The target is large ribosomal subunit protein uL29 from Criblamydiaceae.

Target sequence: MLKASELKDKASEELEAMLIDLRKDLFASVNEAKQTKRIDKPHLVKQKRKDIARILTVMREKKRQATKQ

Starting nanobody, numbered sequentially along its chain: EVQLLESGGGLVQPGGSLRLSCAASGRPISTYGIGWFRQAPGKGREFVATIRADNGRAYYGDSVKGRFTISRDNSKNTAYLQMNSLRAEDTAVYYCAAVPGIPYFSFYDDGYDYWGQGTQVTVSS

Backbone model:
């Protein structure tokens, strides 16, 4: 599980790349499940959703901090 | 079924460099997401690096970022971990891992299906 402390230290550009890649992988997993009618490794799909949410939270926090100045 | 064999570990002085290799057999490495993990004595397995099959984008753990580089050579069916500016804290058994399918990657060990036996890296003066 990605830790918030590690995410906060990453540049916004890196967080955006992670988000793009995680969303791509999640979309591919959902499409594969539709074709096979089964979700392969459902715990990893759930974990990717949690990681995406955590990244979004950190990105929103970074944006809020930037507007304080 | 892909089989993975790590090599390149050894004893090195602080500040030194090593290149680990992960030779794949049975299947082309080009269709796998590749990860490197490490485990020091008495500690849990730590994410080191991953490289996506589709776009070649790499991600690194915070403790190694800027010092380590993951790469692959599909013609040799081998992935690499270049380790520079080594520190005592880098001492661990290093594992190569692979996951097949639509080019997945993971920061977590349970996201990988295939594992090598590990190679020891010791950083000591």
């Amino acid at each position: 599980m990605l830790k918030a402390s590690e995410l906060k230290d990453k540049a916004s550009e890196e967080l955006e790349a992670m988000l793009i890649d995680l969303r791509k992988d999640l979309f591919a997993s959902v499409n594969e499940a539709k074709q096979t009618k089964r979700i392969d490794k459902p715990h990893l799909v759930k974990q990717k959703r949690k990681d995406i949410a955590r990244i979004l939270t950190v990105m929103r926090e970074k944006k809020r901090q930037a507007t304080k100045q | 079924e892909v089989q993975l064999l790590e090599s390149g570990g050894g004893l090195v002085q602080p500040g030194g460099s090593l290149r680990l290799s992960c030779a794949a057999s049975g299947r082309p490495i080009s269709t796998y997401g590749i990860g490197w993990f490490r485990q020091a004595p008495g500690k849990g397995r730590e994410f080191v690096a991953t490289i996506r099959a589709d776009n070649g984008r790499a991600y690194y753990g915070d403790s190694v970022k800027g010092r380590f580089t993951i790469s692959r050579d599909n013609s040799k069916n081998t992935a690499y971990l270049q380790m520079n500016s080594l520190r005592a804290e880098d001492t661990a058994v290093y594992y190569c891992a692979a996951v097949p399918g639509i080019p997945y990657f993971s920061f977590y060990d349970d996201g990988y299906d295939y594992w090598g036996q590990g190679t020891q890296v010791t950083v000591s003066s």

All the structures and effects described here come from computer predictions evaluated at the interface, not from measurements.

## Mutant 1: I102Q and Y108W

Changing the binder's CDR3 loop from I to Q at position 102 and Y to W at position 108 is computed to be unfavorable. Y108 packs against target M1, Q47 and D51 and hydrogen-bonds to D51 and the L2 backbone. The larger W108 keeps the D51 bond but loses the backbone one. Q102 only grazes target D25 and S29, where I102 has no steady contact. The binder also shifts, so the cause is hard to isolate. The starting design remains the running best.

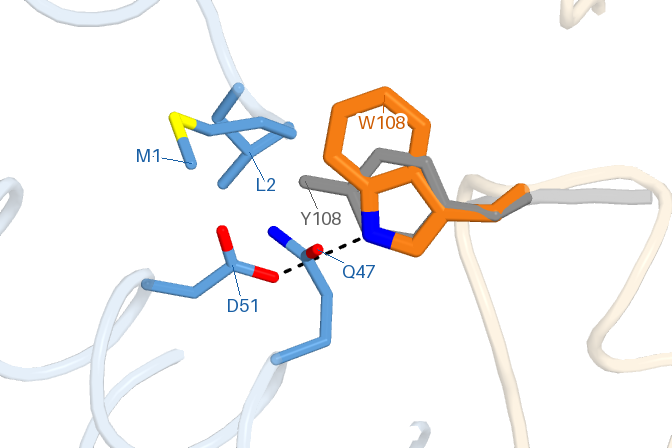
Y108W beside target M1, L2, Q47 and D51, with the old side chain gray, the new one orange and target residues blue. In every panel, a dashed line is a polar contact in that particular model; only those that persist from model to model count as bonds in the text.

## Mutant 2: Y104I and G111K

With Y to I at position 104 and G to K at position 111, both in CDR3, the mutant is expected to be a much weaker binder. Y104 rests on target D25 and hydrogen-bonds to E32, which the nonpolar side chain of I cannot do. K111 adds bulk and charge where G111 just brushes target L44. No reliable binding arrangement emerges, so these explanations are inferences.

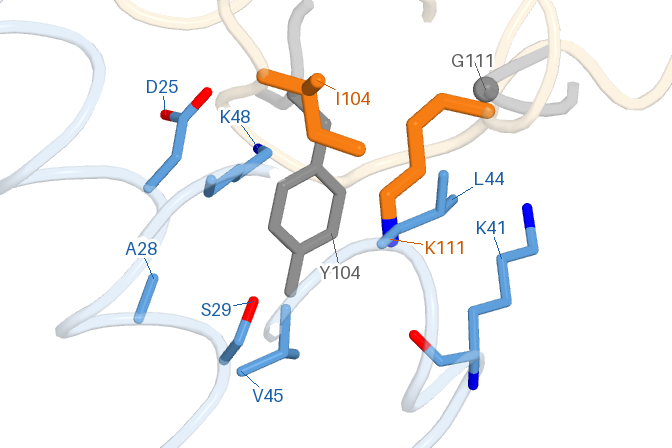
Y104I and G111K overlaid on the earlier pose, near target D25, S29, K41 and L44.

## Mutant 3: Y59D and D110N

Y to D at position 59 in CDR2, with D to N at position 110 in CDR3, is computed to be strongly unfavorable. Y59 packs on target M18 and D21 and hydrogen-bonds to D21 and the backbone of A17 and M18. D110 lies against target H43. The mutant cannot be placed with confidence, but losing the ring and bringing an acid toward D21 are plausible costs.

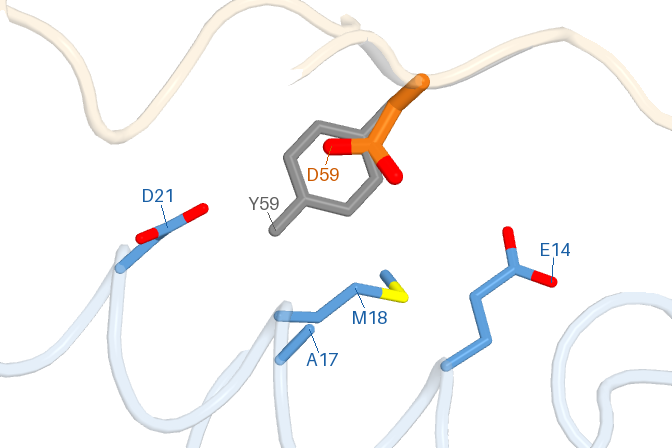
Y59D overlaid on the earlier pose, with target E14, A17, M18 and D21.

## Mutant 4: Y108K and D113L

A much weaker binder is expected from Y to K at position 108 and D to L at position 113. L113 cannot make the salt bridge that D113 forms with target K41. K108 could in principle pair with target D51, but the model finds no dependable complex in which to check this.

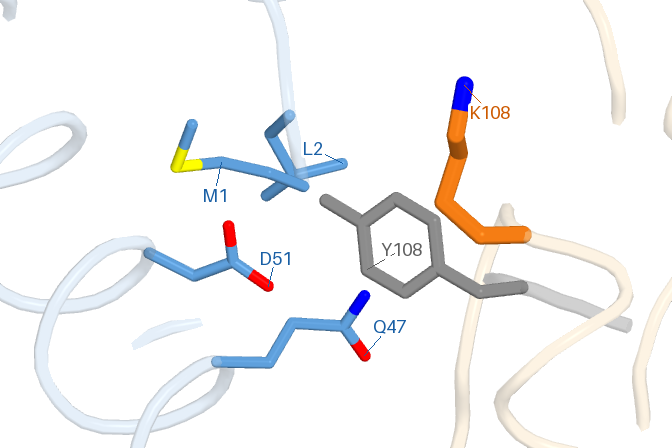
Y108K with target M1, L2, Q47 and D51.

## Mutant 5: R57D and P103D

R to D at position 57 in CDR2 and P to D at position 103 in CDR3 are together computed to be highly unfavorable. R57 packs on target A17 and forms a salt bridge with D21, while P103 skims target D25. The mutant's placement is uncertain, but both changes put negative charge near an acidic helix face, making repulsion a likely cause.

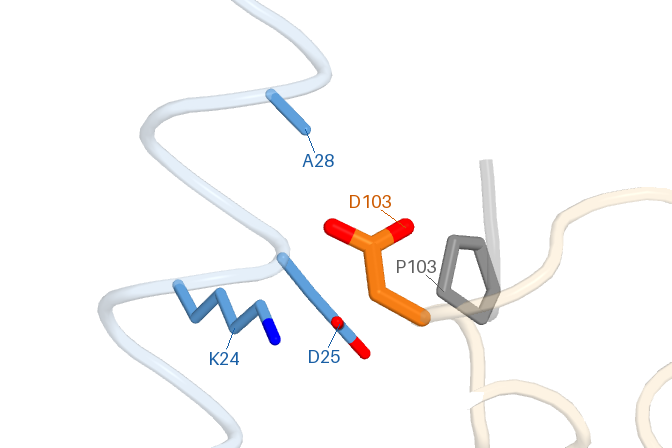
P103D overlaid on the earlier pose, near target K24, D25 and A28.

## Mutant 6: P103R and Y108F

The mutant with P to R at position 103 and Y to F at position 108 is expected to be a weaker binder. R103 gains a salt bridge with target D25. F108, lacking the hydroxyl, makes no hydrogen bonds and packs on target D51 and R54. The binder moves, gaining some packing on target E14 and L44, while its R52 stops packing on target D21 and its D54 loses a salt bridge to target K24. The rearrangement appears to cost more than it returns.

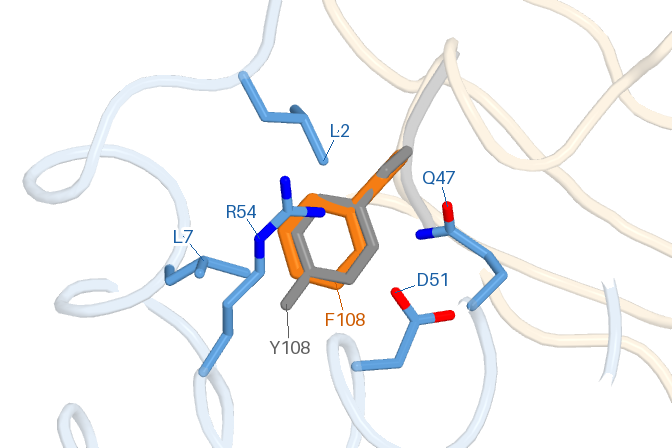
Y108F near target L2, L7, Q47, D51 and R54, with the old binder overlaid on the new pose.

## Mutant 7: P103A and Y104K

P to A at position 103 with Y to K at position 104 is computed to be favorable. K104 preserves the packing on target D25, adds a salt bridge to it, and hydrogen-bonds to S29 instead of E32. These gains plausibly outweigh its closeness to the like-charged target K48. The small A103 packs on target K24.

Elsewhere, binder R52 gains a hydrogen bond to the target's D21 backbone and binder D110 packs on target L44, though framework D62 loses its salt bridge to target K10. Neither change is tested alone, and both carry forward into the new running best.

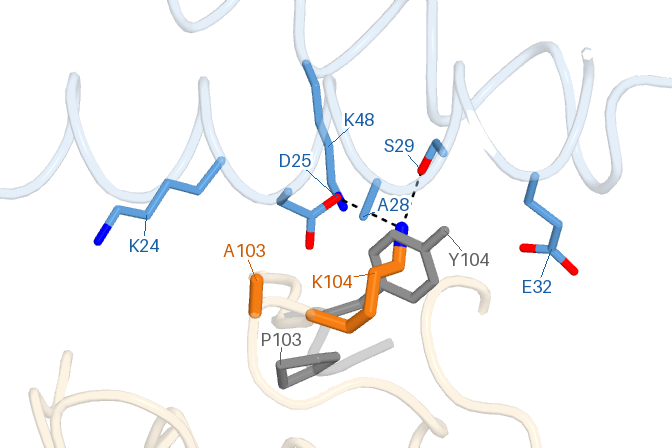
Y104K and P103A with target K24, D25, S29, E32 and K48.

## Mutant 8: Y59G and F107D

Y to G at position 59 and F to D at position 107 are expected to give a far weaker binder. Both of the original rings pack on target M18, and F107, in CDR3, also covers L2. No credible complex is predicted, probably because a missing side chain and a charged one leave this nonpolar patch poorly covered.

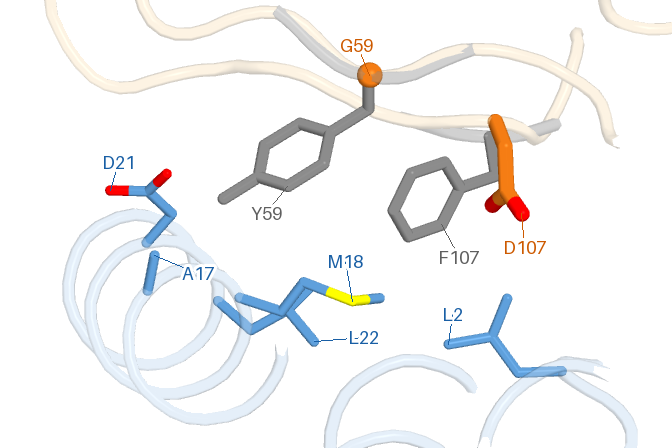
F107D and Y59G overlaid on the earlier pose, with target L2, A17, M18, D21 and L22.

## Mutant 9: Y59E and D110G

Combining Y to E at position 59 with D to G at position 110 is computed to be very unfavorable. E59 would set an acid where Y59 hydrogen-bonds to target D21. In the running best, D110 hydrogen-bonds to target H43, makes a backbone hydrogen bond with K41, and packs on H43 and L44. Either change could matter, and the mutant's position is too uncertain to tell.

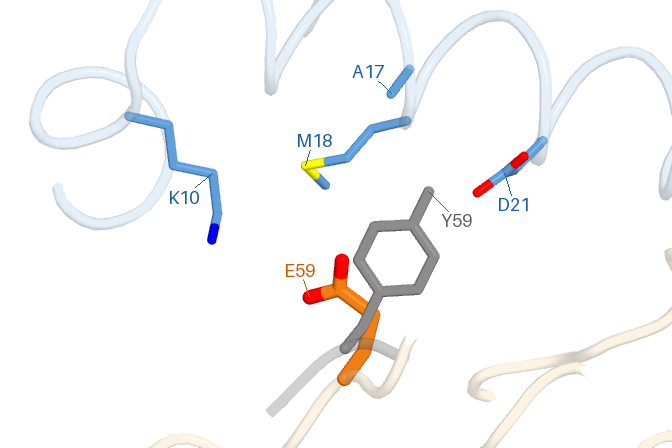
Y59E with target K10, A17, M18 and D21.

## Mutant 10: D110S and Y112E

With D to S at position 110 and Y to E at position 112, a far weaker binder is expected. S is shorter than the D that reaches target H43, and Y112 has only a glancing contact with target K41. No trustworthy complex results, and the old contacts do not clearly explain so large an effect.

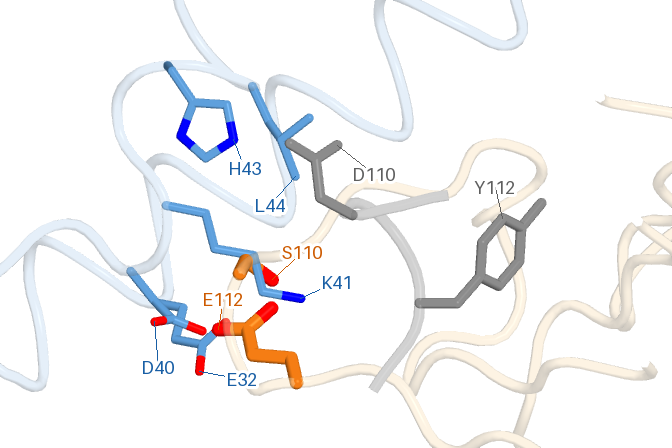
D110S and Y112E overlaid on the earlier pose, near target D40, K41, H43 and L44.

## Mutant 11: R57P and D110Y

R to P at position 57 plus D to Y at position 110 is computed to be strongly unfavorable. P57 cannot form the salt bridge with target D21 and may distort CDR2, while Y110 puts a large ring beside target H43 and L44. With the binder's placement unresolved, both remain possible causes.

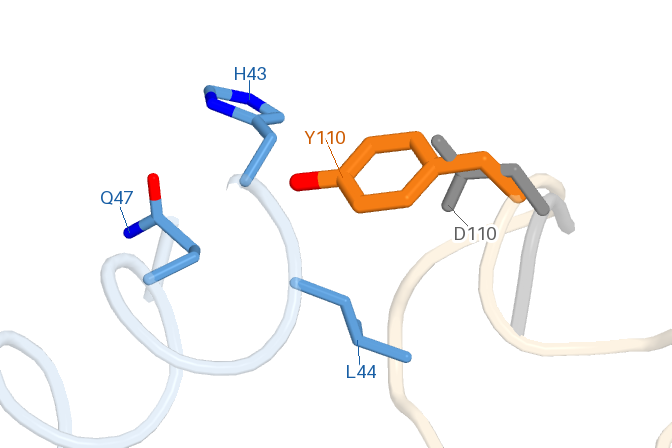
D110Y with target H43, L44 and Q47.

## Mutant 12: Y108D and D110H

Changing Y to D at position 108 and D to H at position 110 is expected to make a stronger binder. D108 gives up the contacts of Y108 with target M1, L2, Q47 and D51 and packs on L44 instead. H110 only brushes target K41 and L44, without the hydrogen bonds of D110.

The contacts do not explain the gain. The pair moves a negative charge along the loop, which may suit the nearby target lysines, and it shows that neither original residue is indispensable. This mutant becomes the running best, keeping both changes.

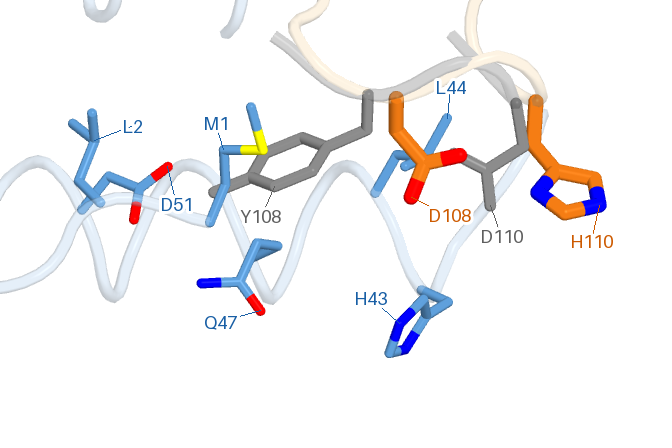
Y108D and D110H with target M1, L2, H43, L44, Q47 and D51.

## Mutant 13: N55I and Y59R

N to I at position 55 and Y to R at position 59, both in CDR2, are computed to be highly unfavorable. Both original residues hydrogen-bond to target D21. I55 cannot, and R59, though opposite in charge to D21, may be a poor substitute for a ring against target M18. The prediction settles on no clear binding mode.

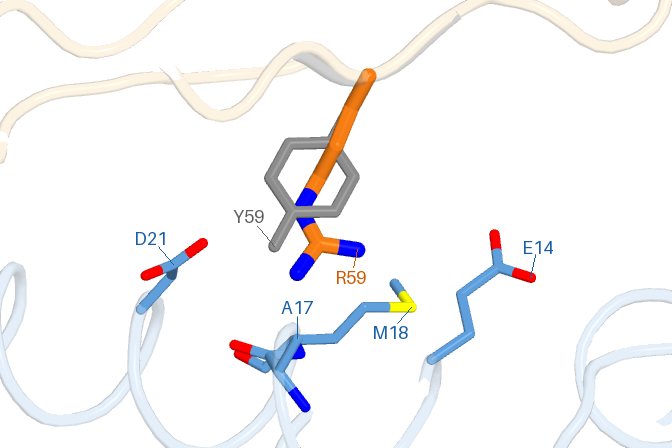
Y59R overlaid on the earlier pose, with target E14, A17, M18 and D21.

## Mutant 14: N55D and F107H

The pairing of N to D at position 55 and F to H at position 107 is expected to be a much weaker binder. D55 turns a hydrogen-bond donor to target D21 into a like charge, and H107 is more polar than the F that rests on target L2. Either could explain why no convincing complex appears.

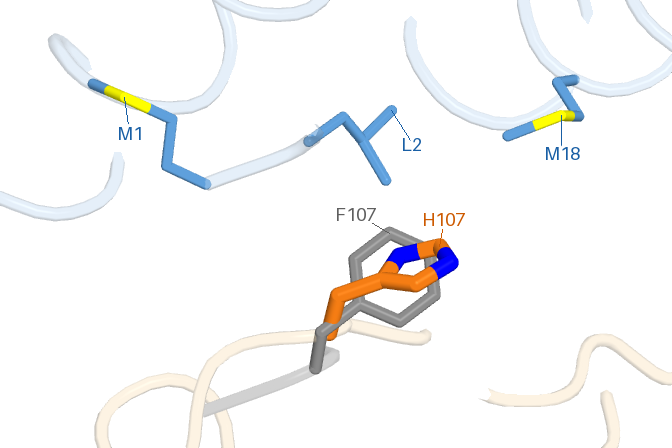
F107H with target M1, L2 and M18.

## Mutant 15: F105Y and G111P

F to Y at position 105 with G to P at position 111, both in CDR3, is computed to be very unfavorable. F105 packs on target D21, L22 and D25 and makes backbone hydrogen bonds with D25 and K48. An added hydroxyl may not fit there, and P111 may restrict the loop near target K41 and L44. The modelled complex is too unreliable to separate these ideas.

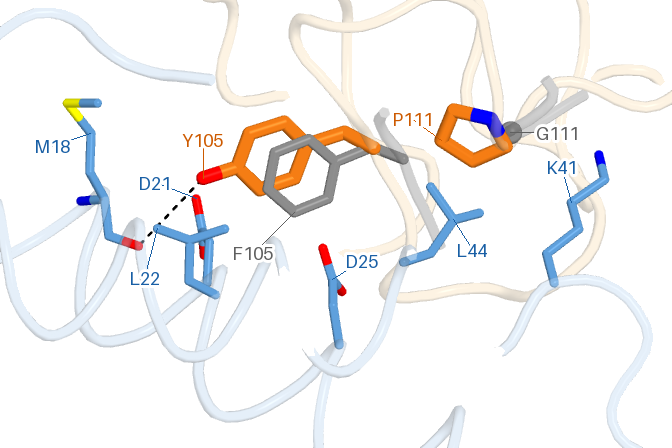
F105Y and G111P with target D21, L22, D25, K41 and L44.

## Mutant 16: R52Q and F105M

A far weaker binder is expected from R to Q at position 52 in CDR2 and F to M at position 105. Q52 still packs on target D21 but loses the salt bridge and the hydrogen bond to its backbone. M105 keeps D21 packing and the backbone bond with D25, but no longer packs on L22 or D25. The binder shifts, and its K104 also stops packing on D25, suggesting that the central contacts depend on one another.

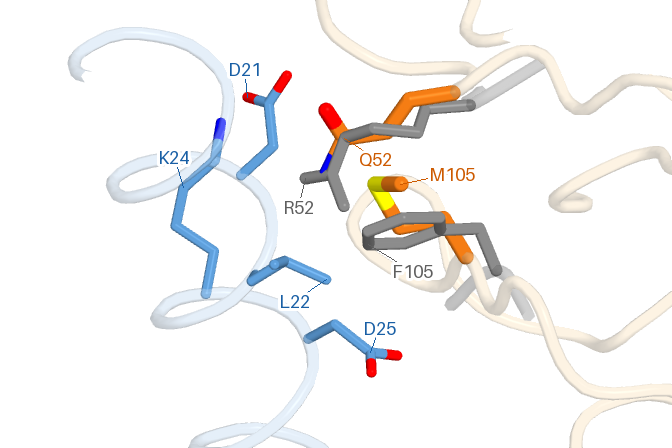
F105M and R52Q with target D21, L22, K24 and D25.

## Mutant 17: R57K and S106N

R to K at position 57 and S to N at position 106 in CDR3 are computed to be strongly unfavorable, and leave no well-defined complex. K57 keeps the positive charge but may not reproduce the fit of R57 against target A17 and D21. N106 enlarges a residue that only grazes target L44. The contacts do not settle which change matters.

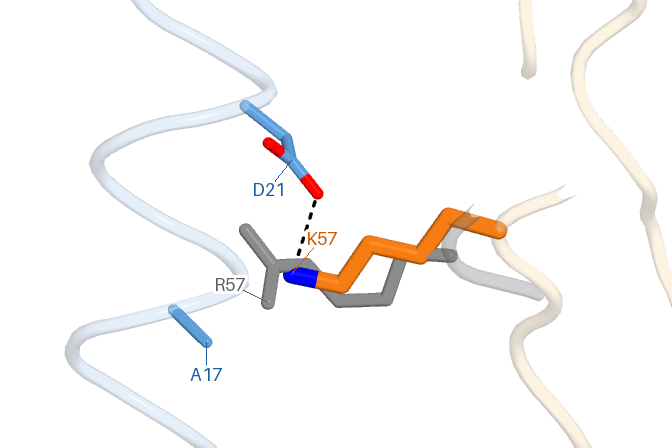
R57K with target A17 and D21.

## What the target wants from a binder

The best design overall is mutant 12, which carries A103, K104, D108 and H110. It is expected to be a much stronger binder than the start, and its interface is predicted with confidence.

Final sequence: EVQLLESGGGLVQPGGSLRLSCAASGRPISTYGIGWFRQAPGKGREFVATIRADNGRAYYGDSVKGRFTISRDNSKNTAYLQMNSLRAEDTAVYYCAAVPGIAKFSFDDHGYDYWGQGTQVTVSS

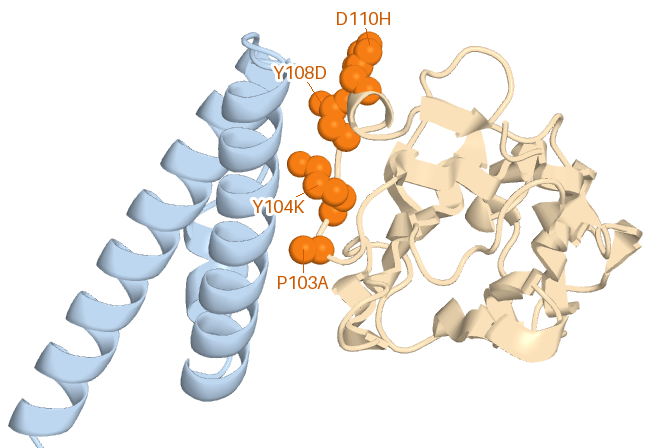
The whole final complex, with the target pale blue, the binder pale orange and the side chains that differ from the start as orange spheres.

The predictions favor positive charges and hydrogen-bond donors facing the target's acidic helix. Binder R52, N55, R57 and Y59 converge on target D21, and binder K104 pairs with target D25, with a small A103 beside it. They also favor aromatic rings on the neighboring nonpolar surface: binder Y59 on target M18, F105 on L22 and F107 on L2. At the edges, binder K65 and D113 form salt bridges with target E14 and K41. Binder positions 108 and 110 improve as the pair D and H, although the other substitutions tried there belong to weaker predicted binders.

The predictions argue against placing acids near target D21 and D25, replacing those three rings, or assuming that a similar residue can stand in for R57 or F105. Because every mutant carries two changes, these preferences describe combinations and remain inferences for any single position.